The target is a helix-turn-helix domain-containing protein from Paenibacillaceae: MTKKLGQDFVEFMEEANQIPEVKEYLTSFSVVIGDLVMARRLQLGWTQKQLAERADTTQARISQIEAAHEGVKMGTINKVFKALGLSNINPEYREDAAGKQFIGI

The starting binder was a nanobody (VHH): EVQLVESGGGLVQPGRSLTLSCAASGSPISKLLMGWYRQAPGKQRELVAAIAPGFTSYADSVKGRFTISRDNAKNSIYLQMNSLRPEDTALYYCARLLRVAPGLPYWGQGTQVTVSS

Predicted starting complex, target first:
Amino acid sequence: MTKKLGQDFVEFMEEANQIPEVKEYLTSFSVVIGDLVMARRLQLGWTQKQLAERADTTQARISQIEAAHEGVKMGTINKVFKALGLSNINPEYREDAAGKQFIGI
Amino acid sequence: EVQLVESGGGLVQPGRSLTLSCAASGSPISKLLMGWYRQAPGKQRELVAAIAPGFTSYADSVKGRFTISRDNAKNSIYLQMNSLRPEDTALYYCARLLRVAPGLPYWGQGTQVTVSS
Repeated sequence: MTKKLGQDFVEFMEEANQIPEVKEYLTSFSVVIGDLVMARRLQLGWTQKQLAERADTTQARISQIEAAHEGVKMGTINKVFKALGLSNINPEYREDAAGKQFIGI
Repeated sequence: EVQLVESGGGLVQPGRSLTLSCAASGSPISKLLMGWYRQAPGKQRELVAAIAPGFTSYADSVKGRFTISRDNAKNSIYLQMNSLRPEDTALYYCARLLRVAPGLPYWGQGTQVTVSS
């Protein structure tokens, strides 16, 4: 059976999701943020330098963010996401972190 | 910008082994989800192996024969290919995979592996 590009990767990730430590690592904030920045930048067709210019930061800082570097200041991340056109974030939480889910919060 | 350069491809006889290398430059890959894709003539690219901290996974067609590994000191990943078959003939790509955008892998130029008797 032939799978579309990306579908085989999703199936590989279902396997990773069965290993709690791996799932927690792949969903860590710095990893997710780096992936989001790179994915959106590539979608826009921008180089790291072009994103850096639009975000009033450096190419080195963009490279650090995209490599999941944990030492980047939130002020820099704010400028980068503003340049990328971020309008909203919709986080998802594990139920086991809060027991019963509280609606509206 | 990260650059991914594959090497180690070649012509080999069935049953032999080959190790592919992927050197990354421009940024560290130690925390990233990386993988090897391949594309045989007339076929779609397929993911054959993936690696992240604490995790490896393989396509069914290569399990038990291929091993993906990472050397963080060399900022590189590898694909050890044992018991090669003619069906493994393909252009092999090193890729950074983006969990949030599965259809947009970032990959290099590829290295050709040809398995023929």

The site was mostly helical. The nanobody's framework and CDR2 covered a hydrophobic patch around target L5, F9 and F12, while CDR1 reached target Y25, A67 and A68. CDR3 lay between target F9 and a helix bearing D35, L36, M38 and A39.

All structures and binding effects here were computed rather than measured. Each round tested substitutions on the baseline, the best design so far, and they were kept only if the result ranked better.

## Round 1: S57T and P105A

With S57T in CDR2 and P105A in CDR3, predicted binding was essentially unchanged. Threonine retained serine's hydroxyl and did the same job, resting against target F12 and hydrogen bonding to E15. Neither residue at binder position 105 made steady contact with the target. The starting design remained the baseline.

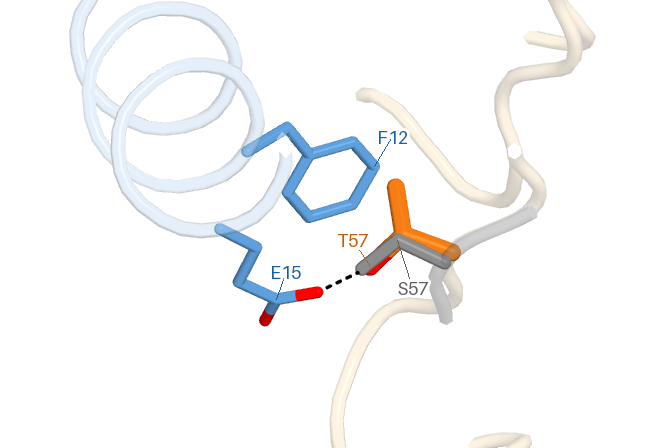
S57T, with the old side chain in gray, the new one in orange and target F12 and E15 in blue. Only one of the repeated predictions is pictured each time, with dashes for its possible hydrogen bonds; some don't hold up in repeat predictions, and the text doesn't count them.

## Round 2: L32F and A101L

L32F in CDR1 and A101L in CDR3 reduced predicted binding. Phenylalanine touched target A67 just as leucine had, and binder L101 gained contact with target A39 and Q43. Nearby, however, the backbone of binder R99 lost its hydrogen bond to target D35. The added bulk may have disturbed how CDR3 sat.

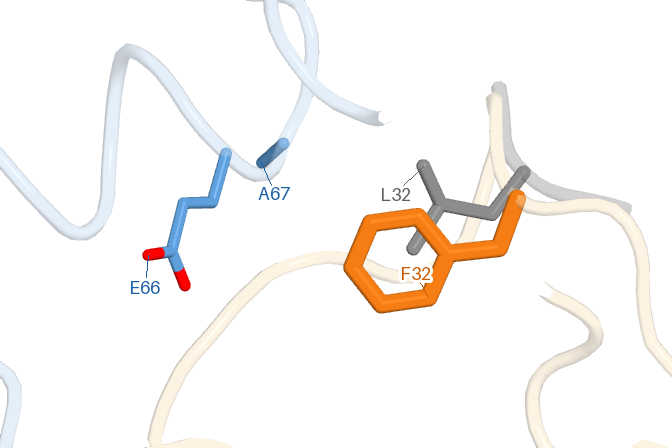
L32F beside target E66 and A67.

## Round 3: L32G and Y106R

When L32G was paired with Y106R in CDR3, predicted affinity fell sharply. Glycine gave up the contact with target A67. Binder Y106 had lain against target M38 and L42, whereas arginine reached only L42. Both substitutions removed hydrophobic contact, so either could have been costly.

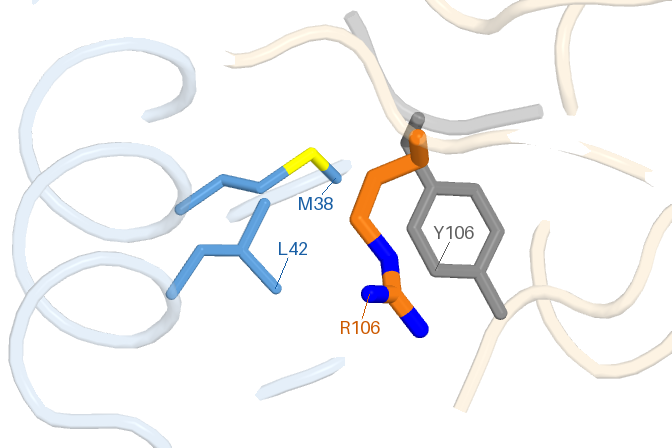
Y106R with target M38 and L42.

## Round 4: K31N and L98F

K31N in CDR1 and L98F in CDR3 ranked worse. Asparagine kept the backbone hydrogen bond to target Y25 but lost lysine's bond and packing with target A68. Phenylalanine stayed against target D35 and M38 while trading A39 for L42. The shorter reach at binder position 31 is one plausible cause.

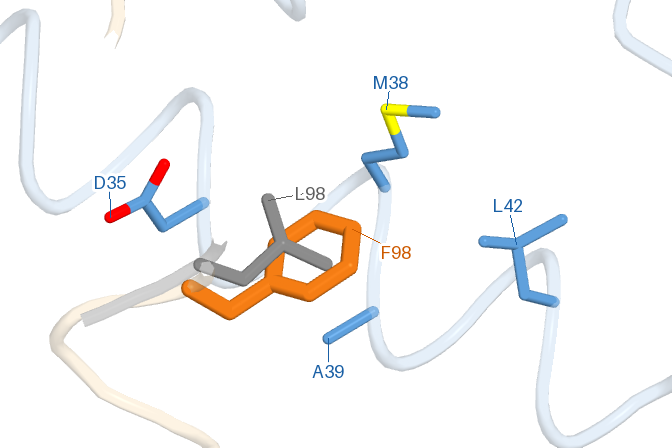
L98F among target D35, M38, A39 and L42.

## Round 5: P53L and V100W

P53L in CDR2 and V100W in CDR3 left computed binding about level. Leucine took over proline's contact with target Y25. Tryptophan kept valine's contacts with target D35 and L36, reached V32 and added a backbone hydrogen bond to D35. Binder R96 lost its salt bridge to that aspartate, perhaps cancelling the gains.

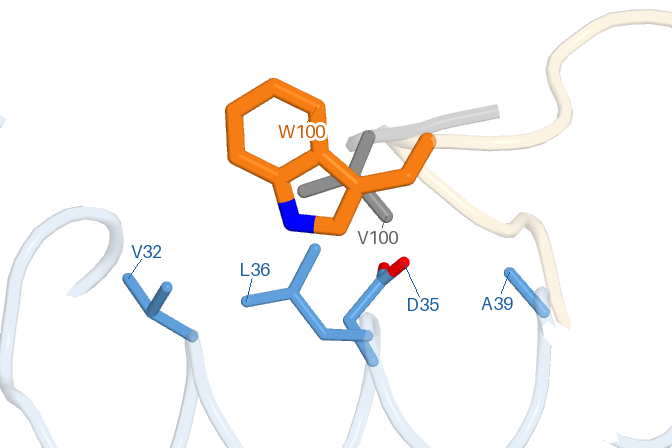
V100W with target V32, D35, L36 and A39.

## Round 6: S57R and L97Y

With S57R and the CDR3 substitution L97Y, computed binding went down steeply. Arginine formed salt bridges with target E11 and E15, but also approached the positive charge of target K3. Tyrosine, like leucine, met target F9. Framework L47 lost both its backbone hydrogen bond to target D8 and its contact with F9, suggesting that the larger side chains unsettled this patch.

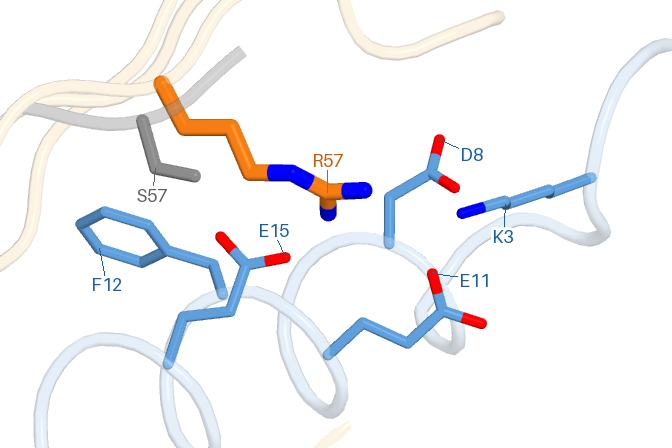
S57R near target K3, E11, F12 and E15.

## Round 7: V100D and G103D

V100D and G103D, both in CDR3, made no clear difference to predicted binding. Binder D100 sat near the like charge of target D35, yet hydrogen bonded to it through the backbone and still touched target L36. Binder position 103 only grazed target L5 and G6 before and after, which may explain why it tolerated a charge.

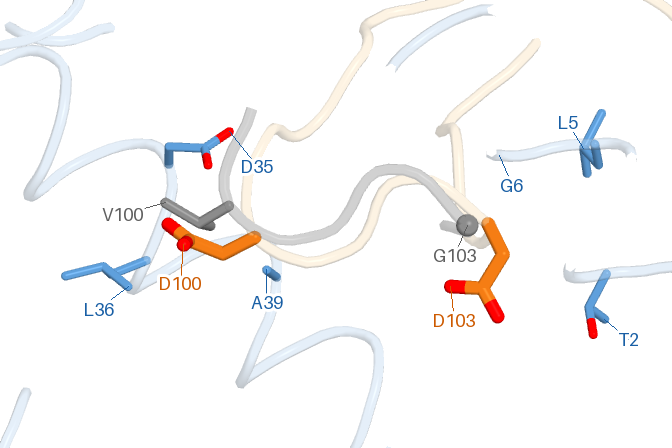
V100D and G103D with target L5, G6, D35 and L36.

## Round 8: S27G and S57K

S27G in CDR1 and S57K were predicted to diminish binding. Binder position 27 had little contact in either form. Lysine stayed against target F12 and replaced serine's hydrogen bond to E15 with a salt bridge. These contacts do not explain the decline, though exposed salt bridges often gain little over interactions with water.

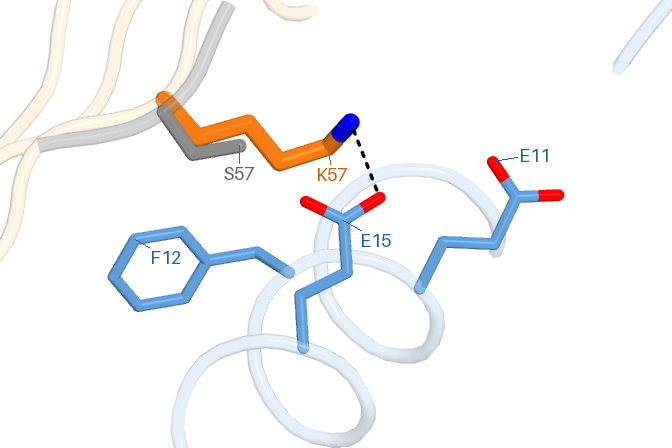
S57K beside target E11, F12 and E15.

## Round 9: S27Y and V100P

Predicted affinity fell with S27Y and V100P. Tyrosine gained packing against target M38 and A67, but proline lost valine's hold on target D35 and L36. Binder E1 and L47 also lost backbone hydrogen bonds to the target. Proline restricts the backbone and may have bent CDR3 away from the helix.

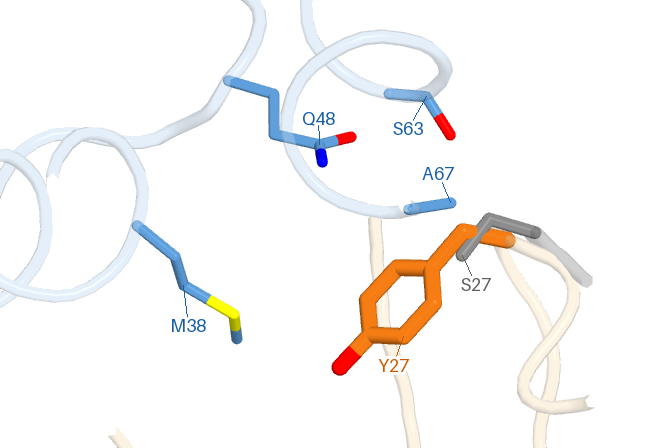
S27Y with target M38, Q48, S63 and A67.

## Round 10: G54D and P105A

G54D in CDR2, together with P105A, ranked worse. Aspartate, like glycine, only skimmed target V22, and binder position 105 still made no lasting contact. Since P105A was tolerated in round 1, G54D is the likelier cause, though the contacts show no reason.

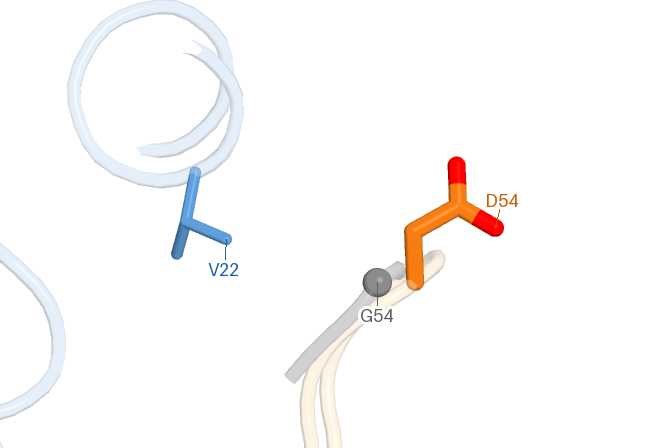
G54D near target V22.

## Round 11: K31V and A59F

K31V and the CDR2 substitution A59F lowered computed binding. Valine kept the backbone bond to target Y25 and leaned against that residue, but lost lysine's interactions with target A68. Binder F59 gained only a glancing contact with target K3. As in round 4, losing the long, polar lysine may have mattered.

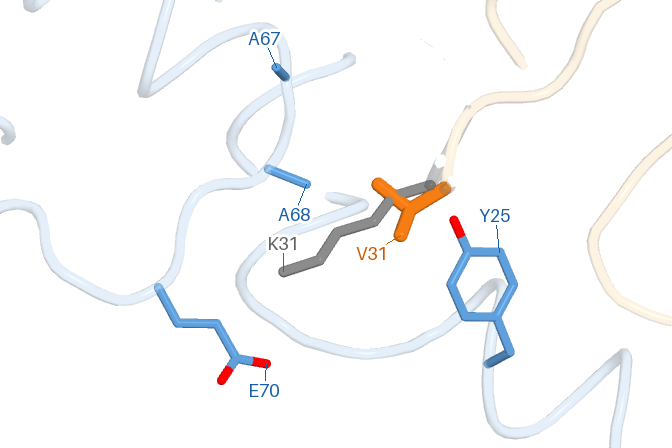
K31V with target Y25, A67, A68 and E70.

## Round 12: S57N and Y58F

S57N and Y58F, neighbours in CDR2, improved predicted binding. Asparagine preserved serine's contacts with target F12 and E15 and added a hydrogen bond to the F12 backbone. Binder F58 only brushed F12, where tyrosine had made no steady contact, and binder F55 traded target I19 for M13. The amide's extra bond is an appealing explanation, but neither substitution was tested alone. Both entered the baseline.

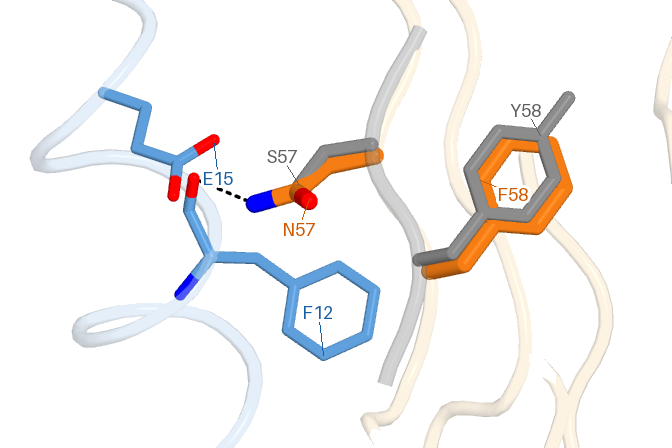
S57N and Y58F beside target F12 and E15.

## Round 13: N57T and V100T

Against the new baseline, N57T and V100T ranked worse. Binder T100 kept valine's contacts and hydrogen bonded to the backbone of target D35. Binder T57 still met target F12 and E15 but lacked the bond to the F12 backbone. Threonine had resembled serine in round 1, which fits the idea that asparagine offered something extra.

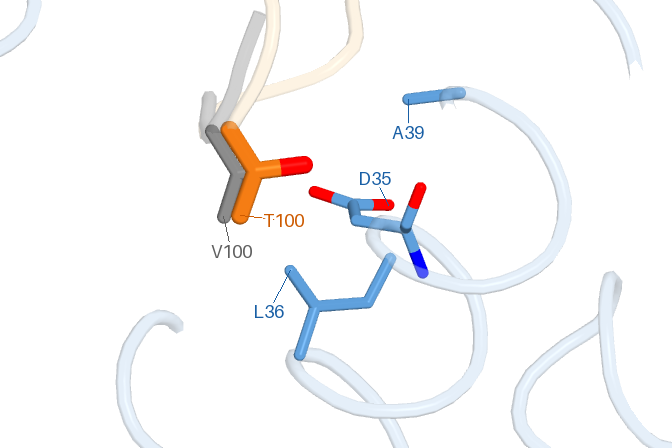
V100T with target D35, L36 and A39.

## Round 14: S27R and F55L

S27R and the CDR2 substitution F55L greatly reduced predicted binding. Arginine made new hydrogen bonds to target A60 and S63. Binder F55 had spanned target M13, E15, A16 and V22, but leucine held only A16 and V22. Binder G26, K31 and N57 also lost hydrogen bonds. The broad aromatic ring may have been anchoring CDR2.

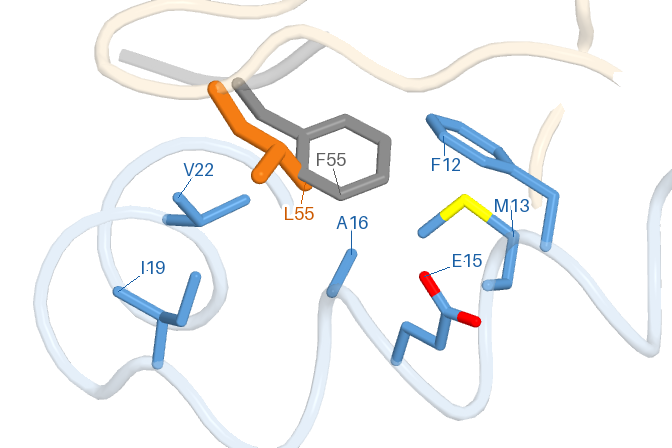
F55L among target M13, E15, A16 and V22.

## Round 15: L33F and N57V

Computed binding went down with L33F in CDR1 and N57V. Phenylalanine retained leucine's contacts with target F9 and M13 and added a backbone hydrogen bond to Y25. Valine still touched target F12, but its nonpolar side chain could not replace asparagine's hydrogen bonds, a likely part of the cost.

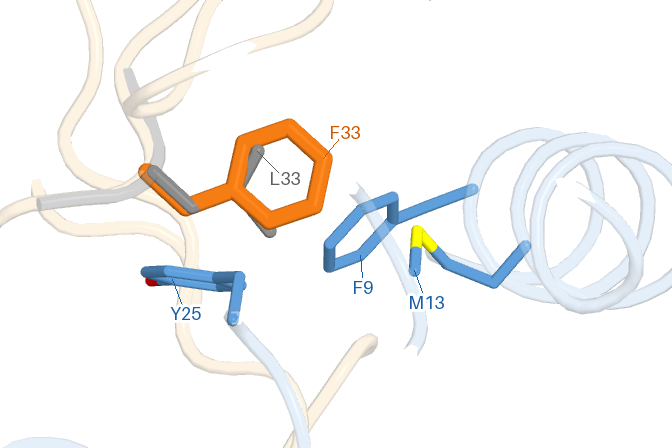
L33F with target F9, M13 and Y25.

## Round 16: N57L and L98R

N57L and L98R ranked far worse, and the nanobody shifted on the target. Binder L57 left target F12 and E15 for I19. Arginine formed a salt bridge with target D35 and still met M38, but lost leucine's packing against D35 and A39. Swapping polar and hydrophobic character at both positions may have undermined the original fit.

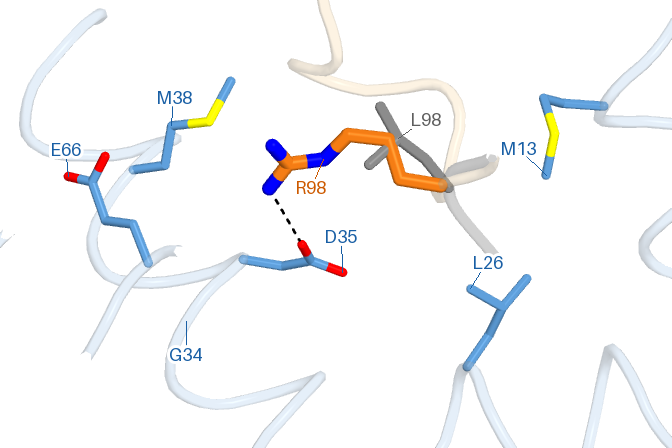
L98R near target D35, M38 and E66, with the old binder laid onto the new pose.

## Round 17: A52E and G54L

A52E and G54L, both in CDR2, were predicted to diminish binding. The small original residues had scarcely reached the target, whereas glutamate met target L26 and leucine met E21 and V22. Meanwhile, binder K31 lost its bond to target A68, and binder F55 lost target M13. Placing a charge against hydrophobic L26 may also have been unfavorable.

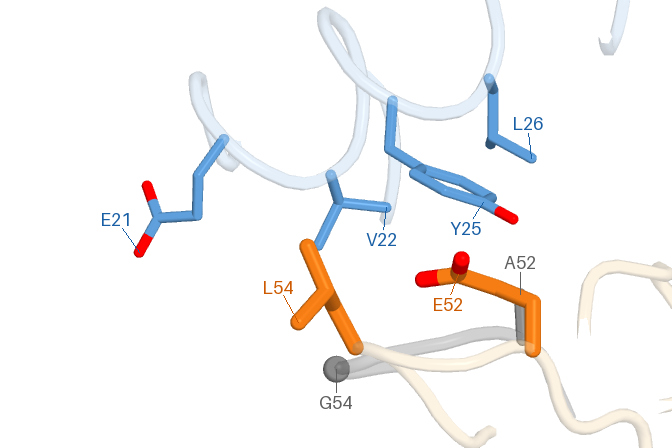
G54L and A52E with target E21, V22, Y25 and L26.

## Round 18: L32H and F58Y

With L32H and the reversion F58Y, predicted affinity fell. Histidine kept the contact with target A67, and binder position 58 remained at the fringe of target F12. Binder K31 lost its packing against target A68. These small changes leave the cause unclear, and a contribution from F58 cannot be excluded.

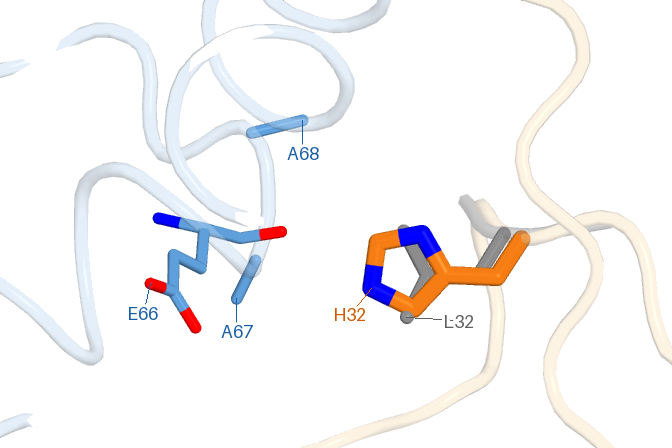
L32H beside target E66, A67 and A68.

## Round 19: G54H and V100R

With G54H and V100R, predicted affinity rose. Histidine reached target E21, which glycine had not. Arginine kept valine's contacts with target D35 and L36 and added a backbone hydrogen bond to D35. Binder L33 and A52 gained interactions with target Y25, although binder R96 lost its salt bridge to target D35. Both new side chains plausibly suit their acidic neighbours, but neither formed a salt bridge and their effects cannot be separated. Both were kept.

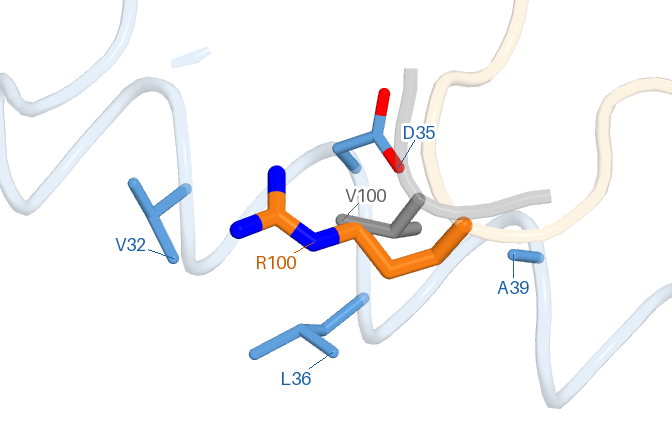
V100R with target V32, D35, L36 and A39.

## The resulting design

The best design carried G54H, S57N, Y58F and V100R: EVQLVESGGGLVQPGRSLTLSCAASGSPISKLLMGWYRQAPGKQRELVAAIAPHFTNFADSVKGRFTISRDNAKNSIYLQMNSLRPEDTALYYCARLLRRAPGLPYWGQGTQVTVSS

It ranked far better than the starting nanobody, and its interface was predicted with confidence.

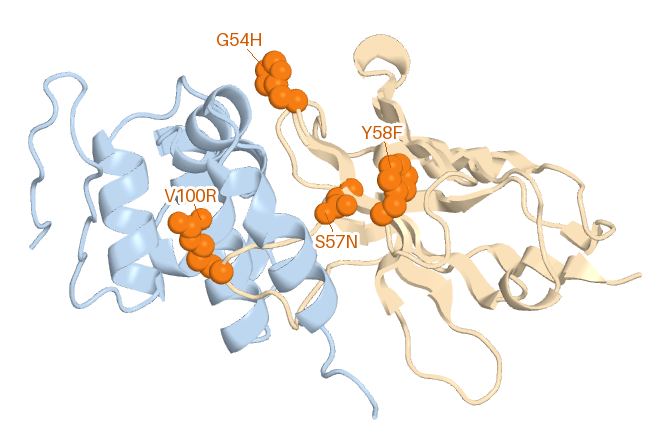
The final complex, with the target in pale blue, the binder in pale orange and the side chains that differ from the start as orange spheres.

## What this target wants

The predictions favor hydrophobic coverage of the target's helices. Binder L33, L47, L97 and P102 surrounded target F9, binder F55 covered target M13, A16 and V22, and binder L98 and Y106 met target M38. Around these, the preferred designs had polar side chains that reached the target's backbone: N57 to F12, and K31 to A68. Phenylalanine at binder position 58 was favored alongside N57.

Binder position 100 accepted tryptophan or aspartate, each with a backbone bond to target D35 and contact with L36. The design with arginine there and histidine at 54 ranked best.

Because substitutions came in pairs, advice on any single position is an inference. The predictions argue against replacing binder K31, L32, F55, L98 or Y106. They also disfavor basic or purely hydrophobic residues at 57, aspartate or leucine at 54, and proline at 100. Above all, they favor preserving existing packing and hydrogen bonds over trading them for a new salt bridge.